Biochemist: The target is a putative bacterial DNA polymerase III subunit chi.

Target sequence: MTRVDFYVLPDQKDNGRVLLACRLIDKAYHLGHTLYVLAASEAQAAALDDLLWTFRQDSFIPHERYPLTGENDSPILIGTRLAPDRHAQVLINFSNELPEDFARFERVVELVDQSPEVLAKSRERFRRYRDHGLTPETHKL

Starting minibinder: MSERYYQLLITLAITYEYLKELFEMRAAGIDVELITKKIRWAERKEREVPKMIGEEIEKYKRENN

Here is the predicted structure of the unmutated complex.
Amino acid sequence: MTRVDFYVLPDQKDNGRVLLACRLIDKAYHLGHTLYVLAASEAQAAALDDLLWTFRQDSFIPHERYPLTGENDSPILIGTRLAPDRHAQVLINFSNELPEDFARFERVVELVDQSPEVLAKSRERFRRYRDHGLTPETHKL
Amino acid sequence: MSERYYQLLITLAITYEYLKELFEMRAAGIDVELITKKIRWAERKEREVPKMIGEEIEKYKRENN
């Protein structure tokens, strides 16, 4: 059964949610998990991709943009389309919508800050997960 | 130049040193398959960070012209 986690930041600082995502990706990689980031736009996907190279000077987290342009076995993919079948362990949802394929993941991560728009859309997704019979957990940071 | 520019230079230097270590490990026959994967990722970072450095240089030129 899919586990849903909402991580709630105490502010709305620029890049707060993206930096939190990088820390979660780093943890998932070192635990040996596959992870997909569903971005809301190509611009957001590019920003996440760039930040993963540099959020820690000594990080070497394997990651690629999806869809792939060649052979790749990266455990971390970032895209705006639904994840490929092999990346079914962790989903980080930046898309502002309930992902169609959320139920095939072991874990879905929602990142929330204090922006009124993000809060409102996050509350809607929280309710929709509940309507699907899930009990999302909230982690206030 | 910006603080980000200098941090990127440090990041690139760390990447070069990591690659040197990885090549030495592979040449010594240590975990060759795993080390080859790590080399691929470190080489990706070695290609990406200079692009970011170039962007910081162009940003500085625009702001100080």

All structures and outcomes here are computed predictions, with no measurements behind them.

What does the first trial, Thr15Asn + Glu48Trp, do to the binder?

Structural biologist: The pair is disfavored by the calculation. In the starting design, Thr15 on binder helix 1 rests against target Phe60, and Glu48 on helix 2 against target Trp53. The variant has no reliable pose, so I can only infer that the more polar asparagine or the bulky tryptophan suits its aromatic neighbor poorly. The starting design remains the parent, the best so far and the basis for the next trial.

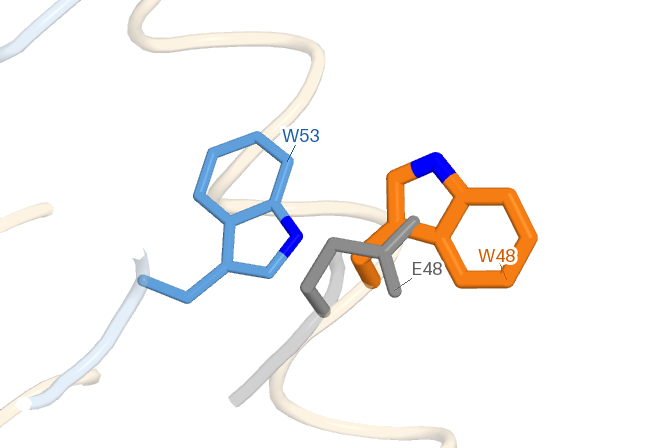
Glu48Trp beside target Trp53, with the old side chain in gray, the new one in orange and the target in blue. These views use one predicted model apiece and draw its polar contacts as dashes; the text goes by what most predictions agree on, which may be fewer bonds.

Biochemist: What about Gln7Glu + Thr15Glu?

Structural biologist: That is expected to hurt badly. Binder Gln7 hydrogen-bonds to target Gln57 through both backbone and side chain, while Thr15 meets target Phe60. The variant cannot be placed with confidence. Glutamate lacks glutamine's side-chain donor, and burying its charge against a phenyl ring is costly, so either substitution could be responsible.

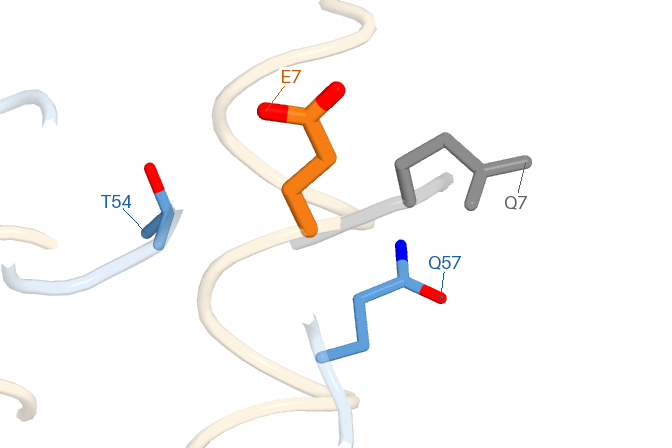
Gln7Glu with target Thr54 and Gln57.

Biochemist: And Glu48Ala by itself?

Structural biologist: The modelled interface improves greatly. Glutamate lies against target Trp53, whereas alanine only grazes it. Elsewhere, binder Arg44 gains packing against target Glu64, and binder Thr11 eases away from target Gln57. The likely benefit is removing a carboxylate that would have to shed water beside the indole ring. This variant becomes the parent.

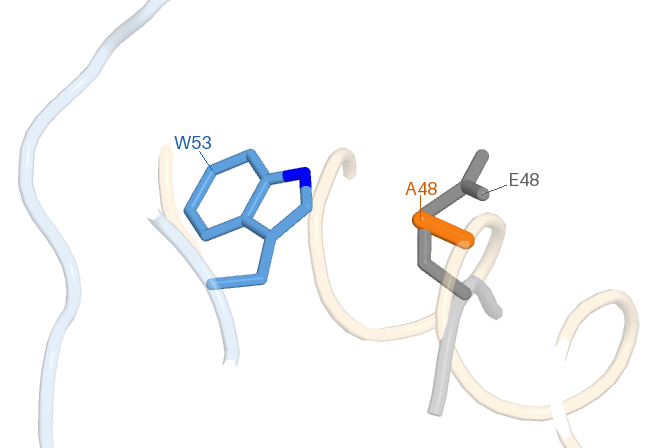
Glu48Ala next to target Trp53.

Biochemist: How does Arg40Ser + Lys45Trp compare with that parent?

Structural biologist: It is far inferior by the score, and no dependable pose emerges. In the parent, Arg40 forms a salt bridge with target Asp73. Binder Lys45 lies against target Trp53 and Phe60 and hydrogen-bonds to the backbone of target Trp53, Gln57 and Ser59. Serine cannot make the salt bridge, and a rigid indole probably cannot mimic lysine's ammonium group, but the two effects are not separated.

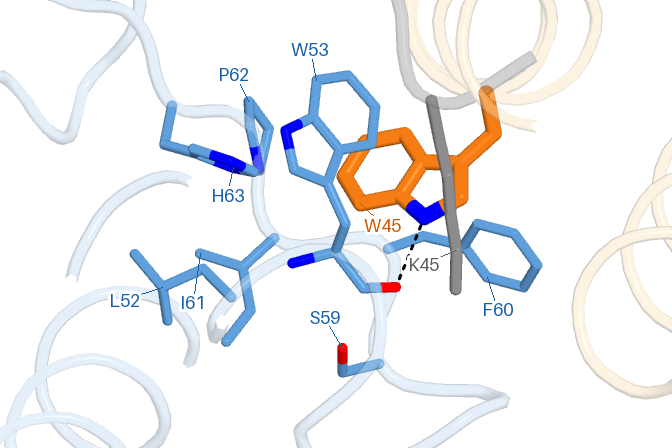
Lys45Trp among target Trp53, Ser59, Phe60 and their neighbors.

Biochemist: What happens with Ala42Val + Lys45Met?

Structural biologist: The calculation strongly disfavors it, leaving the binder's placement uncertain. Methionine resembles the nonpolar stem of binder Lys45 but cannot donate its hydrogen bonds to the target backbone. That is a plausible cause, although valine also adds branching where binder Ala42 just brushes target Phe60.

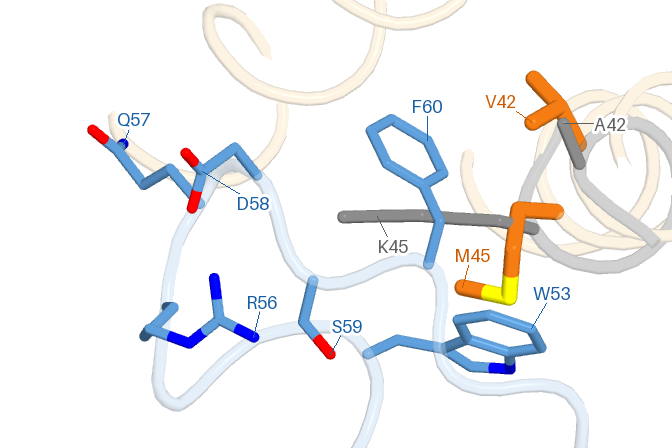
Ala42Val + Lys45Met laid onto the parent's pose, near target Trp53 and Arg56 through Phe60.

Biochemist: And Lys45Tyr + Ala48Phe?

Structural biologist: The modelled interface deteriorates sharply. Tyrosine keeps the packing against target Trp53 and Phe60, but trades lysine's hydrogen bonds for one to the backbone of target Ile61. Phenylalanine touches target Trp53 more fully than alanine does. Meanwhile, binder Gln7, Ile14 and Met52 lose contacts with target Gln57, Asp58 and Asp50, respectively. Extra aromatic surface apparently cannot make up for these losses.

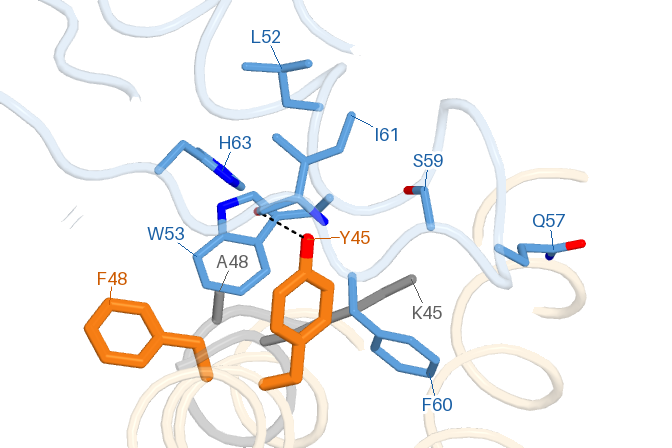
Lys45Tyr + Ala48Phe with target residues including Trp53, Phe60 and Ile61.

Biochemist: How does Tyr18Gln + Arg44Lys fare?

Structural biologist: It is expected to hurt a great deal. Binder Tyr18 leans on target Phe60, while glutamine only skims that ring and target Asp58. Binder Thr15 and Lys45 lose their packing there too, although Trp41 gains some, and Lys45 loses its bond to target Gln57. Binder Lys44 keeps arginine's salt bridge with target Glu64 but not its hydrogen bond to target Ser74. I suspect the poorer coverage of Phe60, though neither substitution is isolated.

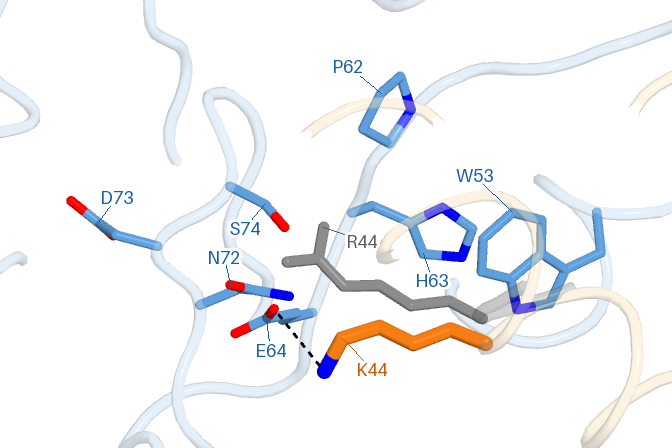
Arg44Lys with target residues including Trp53, Glu64 and Ser74.

Biochemist: What of Tyr18Arg + Ala42Arg?

Structural biologist: By the score it is much inferior, with no trustworthy pose. Both binder positions face target Phe60 in the parent, Tyr18 closely and Ala42 lightly. Long, positively charged side chains may crowd that nonpolar ring or repel each other.

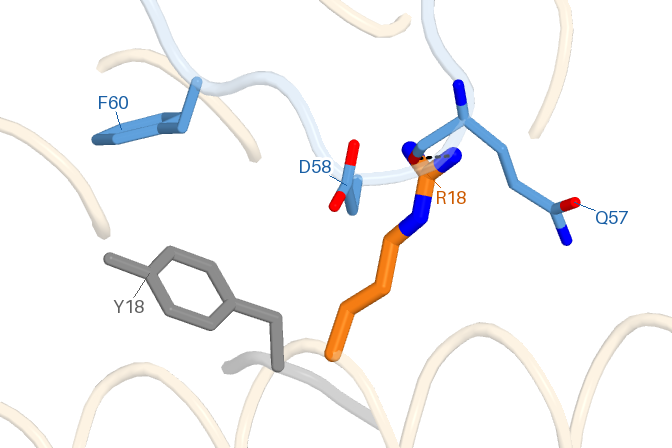
Tyr18Arg near target Gln57, Asp58 and Phe60.

Biochemist: What does Thr11Lys do alone?

Structural biologist: It is heavily disfavored by the calculation. Threonine scarcely reaches target Trp53 and Gln57. Lysine packs against those and target Phe60, and hydrogen-bonds to the backbone of target Trp53, Arg56, Gln57 and Ser59. The pose shifts, with binder Trp41 gaining contacts while Gln7, Ile14 and Arg44 lose some. The new lysine may compete for backbone groups that binder Lys45 already serves, so its added contacts need not be a net gain.

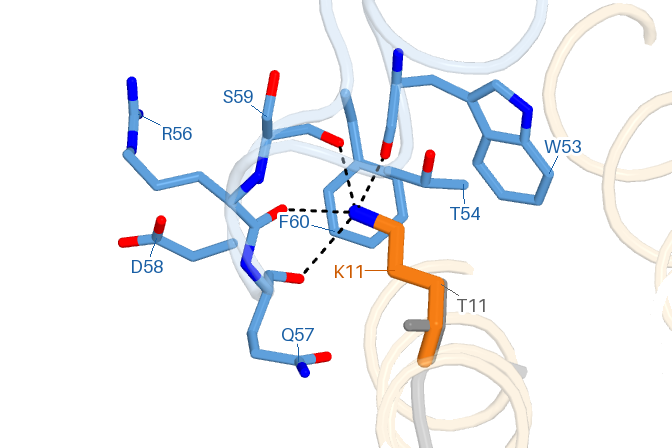
Thr11Lys with target Trp53, Thr54 and Arg56 through Phe60.

Biochemist: And Ile10Glu + Arg44Lys?

Structural biologist: The modelled interface is about as good as before, so the parent stays. Binder Glu10 keeps isoleucine's packing against target Gln57 and adds a hydrogen bond, while binder Gln7 loses one there. Binder Lys44 still touches target Trp53, but bonds to the backbone of target His63 instead of engaging Glu64 and Ser74. These exchanges may cancel. Lysine being tolerable here also casts suspicion on Tyr18Gln in the earlier pair.

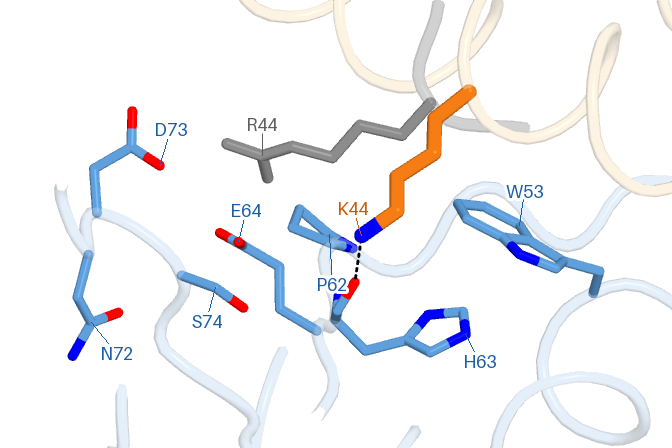
Arg44Lys near target Trp53, His63, Glu64 and surrounding residues.

Biochemist: How about Gln7Ile?

Structural biologist: It is expected to hurt. Isoleucine retains the backbone hydrogen bond to target Gln57 and replaces the side-chain bond with packing, while binder Ile10 loses its contact with that residue. A branched, nonpolar group may fit poorly here. The missing hydrogen bond alone is not an explanation, since the previous trial loses it without a net penalty.

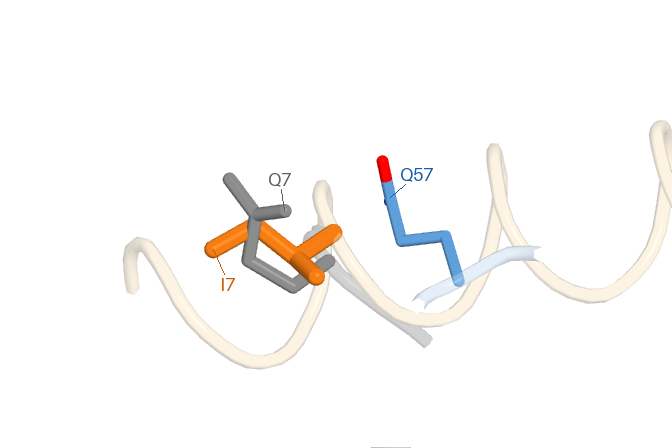
Gln7Ile beside target Gln57.

Biochemist: What comes of Arg40Lys + Met52Arg?

Structural biologist: The modelled interface deteriorates greatly. The salt bridge from binder position 40 moves from target Asp73 to Glu71. Binder Met52 spans target Asp50, Trp53 and Thr54; arginine gains a salt bridge with Asp50 but leaves Trp53. Binder Arg44 also loses its pairing with target Glu64. The new charge pairs seem a poor exchange for those contacts, though I cannot assign the loss to one substitution.

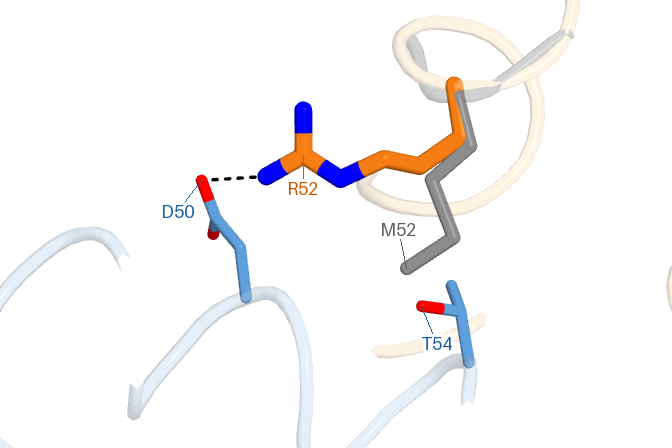
Met52Arg with target Asp50 and Thr54, the old binder laid onto the new pose.

Biochemist: And Lys45Leu on its own?

Structural biologist: It is far inferior by the score, and the binder has no convincing placement. Leucine could offer nonpolar surface to target Trp53 and Phe60, but its side chain cannot bond to the backbone of target Trp53, Gln57 and Ser59. This trial isolates binder position 45 and suggests that lysine's reach and charged tip matter, consistent with the tryptophan, methionine and tyrosine variants.

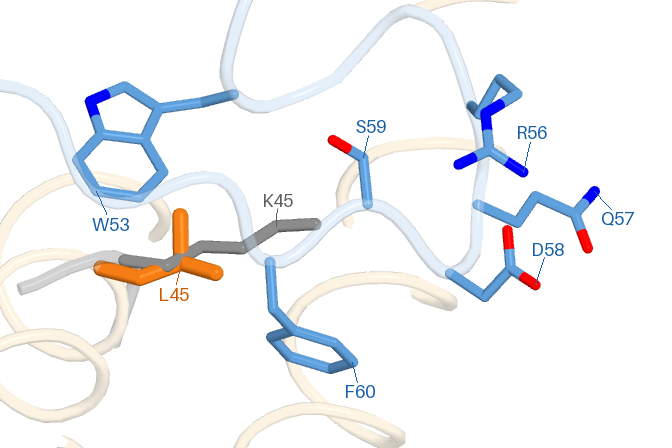
Lys45Leu facing target Trp53 and Arg56 through Phe60.

Biochemist: What about Arg44Met + Lys51Arg?

Structural biologist: The calculation favors it, and both substitutions pass into the parent. Binder Met44 keeps the packing against target Trp53 and Glu64, giving up arginine's salt bridge to Glu64 and hydrogen bond to target Ser74. Binder Lys51 has no consistent partner, whereas Arg51 forms a salt bridge with target Asp50. The gain could come from a nonpolar neighbor for the indole, the new charge pair, or both.

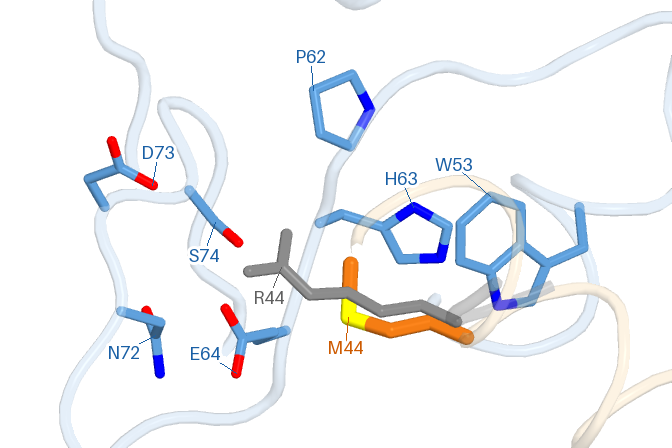
Arg44Met with target residues including Trp53, Glu64 and Ser74.

Biochemist: How does Lys45Tyr + Arg51Tyr do on that parent?

Structural biologist: It is expected to hurt severely. There is no reliable pose to inspect, but the pair removes both the ammonium group that bonds to the target backbone and the charge that pairs with target Asp50. Given Lys45Leu, losing the lysine may be enough.

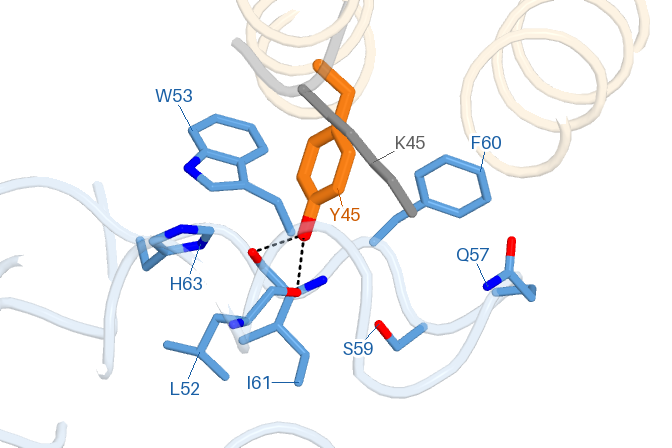
Lys45Tyr among target Trp53, Gln57, Ser59, Phe60 and nearby residues.

Biochemist: And Gln7Asn + Ile10His?

Structural biologist: It is roughly level by the score and is not carried forward. The shorter Asn7 of the binder keeps only the backbone hydrogen bond to target Gln57, and His10 lies against that glutamine as isoleucine does. Binder Thr11 gains a hydrogen bond to it, perhaps compensating.

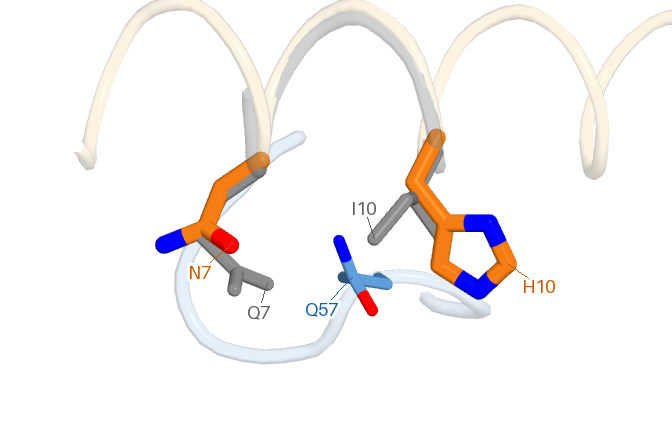
Gln7Asn + Ile10His around target Gln57.

Biochemist: What does Thr11Val + Arg40His give?

Structural biologist: The calculation has no real preference, so the parent is unchanged. Valine turns threonine's glancing contact with target Gln57 into packing. Binder Arg40 hardly reaches target Asp73 in this parent, and histidine instead touches and hydrogen-bonds to target Asn72. Binder Gln7 and Ile10 lose their hold on target Gln57, which may offset the gains.

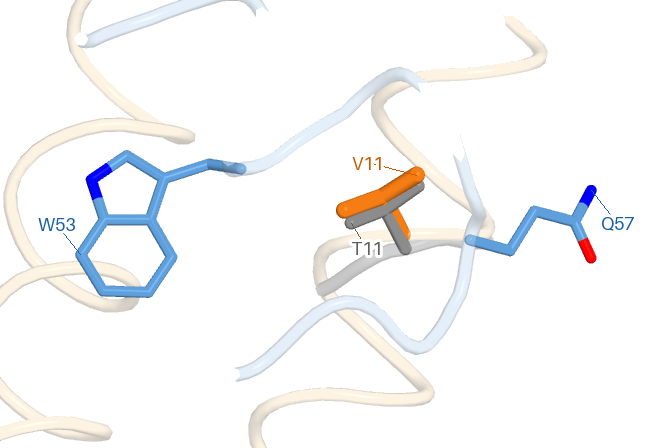
Thr11Val near target Trp53 and Gln57.

Biochemist: What about Leu8Arg + Ala42Leu?

Structural biologist: The modelled interface deteriorates. Binder Arg8 meets target Thr54 more closely than leucine does, and Leu42 touches target Phe60 as alanine does in this parent. Binder Trp41 gains contact with that ring, but Ile14 and Thr15 lose it, and Gln7 loses a hydrogen bond to target Gln57. Added bulk at either position may nudge helix 1 away.

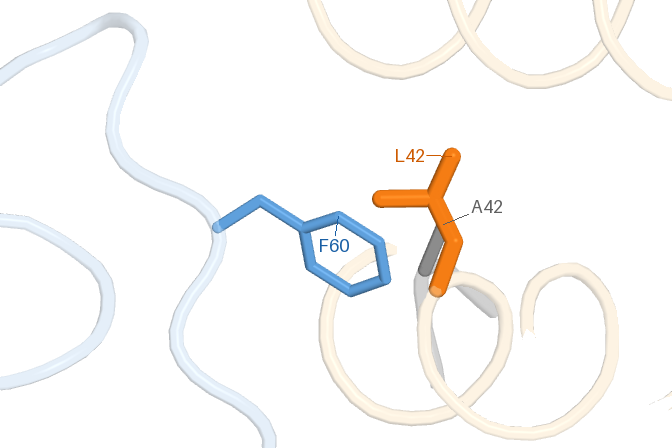
Ala42Leu beside target Phe60.

Biochemist: And Ile10Gly + Trp41Val?

Structural biologist: That pair is superior by the score and becomes the parent. Binder Trp41 rests only on target Pro62, whereas the smaller valine meets target Trp53, Phe60 and Pro62. Glycine gives up most of isoleucine's contact with target Gln57, and binder Thr11 packs there instead. Binder Gln7 loses its side-chain hydrogen bond, and Ile14 leaves target Phe60. Valine's fit in the nonpolar patch is a plausible explanation, but neither substitution appears alone.

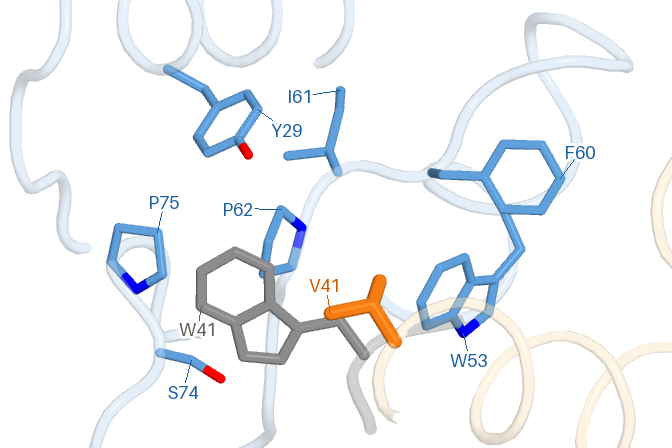
Trp41Val with target residues including Trp53, Phe60 and Pro62.

Biochemist: Which design ranks highest overall?

Structural biologist: The one carrying Ile10Gly + Trp41Val + Arg44Met + Glu48Ala + Lys51Arg. The calculation strongly favors it over the start, and its interface is predicted with confidence.

Final sequence: MSERYYQLLGTLAITYEYLKELFEMRAAGIDVELITKKIRVAEMKERAVPRMIGEEIEKYKRENN

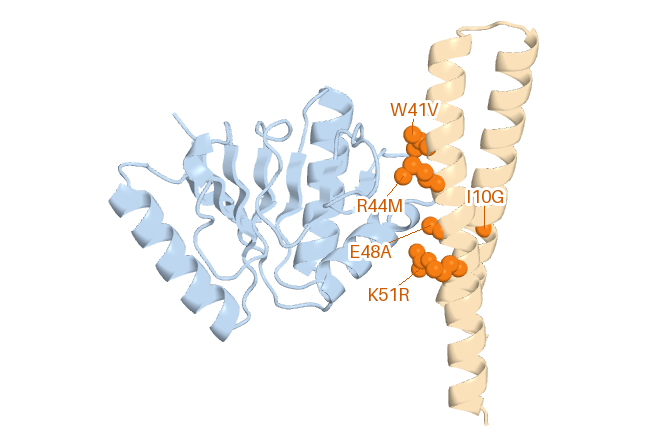
The whole final complex, with the target in pale blue, the binder in pale orange and side chains that differ from the start as orange spheres.

Biochemist: So what does this target want from a binder?

Structural biologist: Above all, the predictions favor lysine at binder position 45, its stem against target Trp53 and Phe60 and its tip bonded to the backbone of target Trp53, Gln57 and Ser59. Around it they favor uncharged packing. Binder Thr15, Tyr18, Val41 and Ala42 cover target Phe60, while binder Val41, Met44 and Met52 cover target Trp53, with a small alanine at position 48.

At the edge, binder Arg51 pairs with target Asp50, although binder Glu55 leaves a like charge near that aspartate. Binder Gln7, Thr11 and Ile14 meet target Gln57, and binder position 10 appears tolerant of quite different side chains.

The single substitutions argue against replacing binder Lys45, and against glutamate at 48, lysine at 11 or isoleucine at 7. Less certainly, the pairs argue against new charges facing target Phe60, extra bulk at binder positions 42 and 48, and giving up binder Tyr18 or Met52.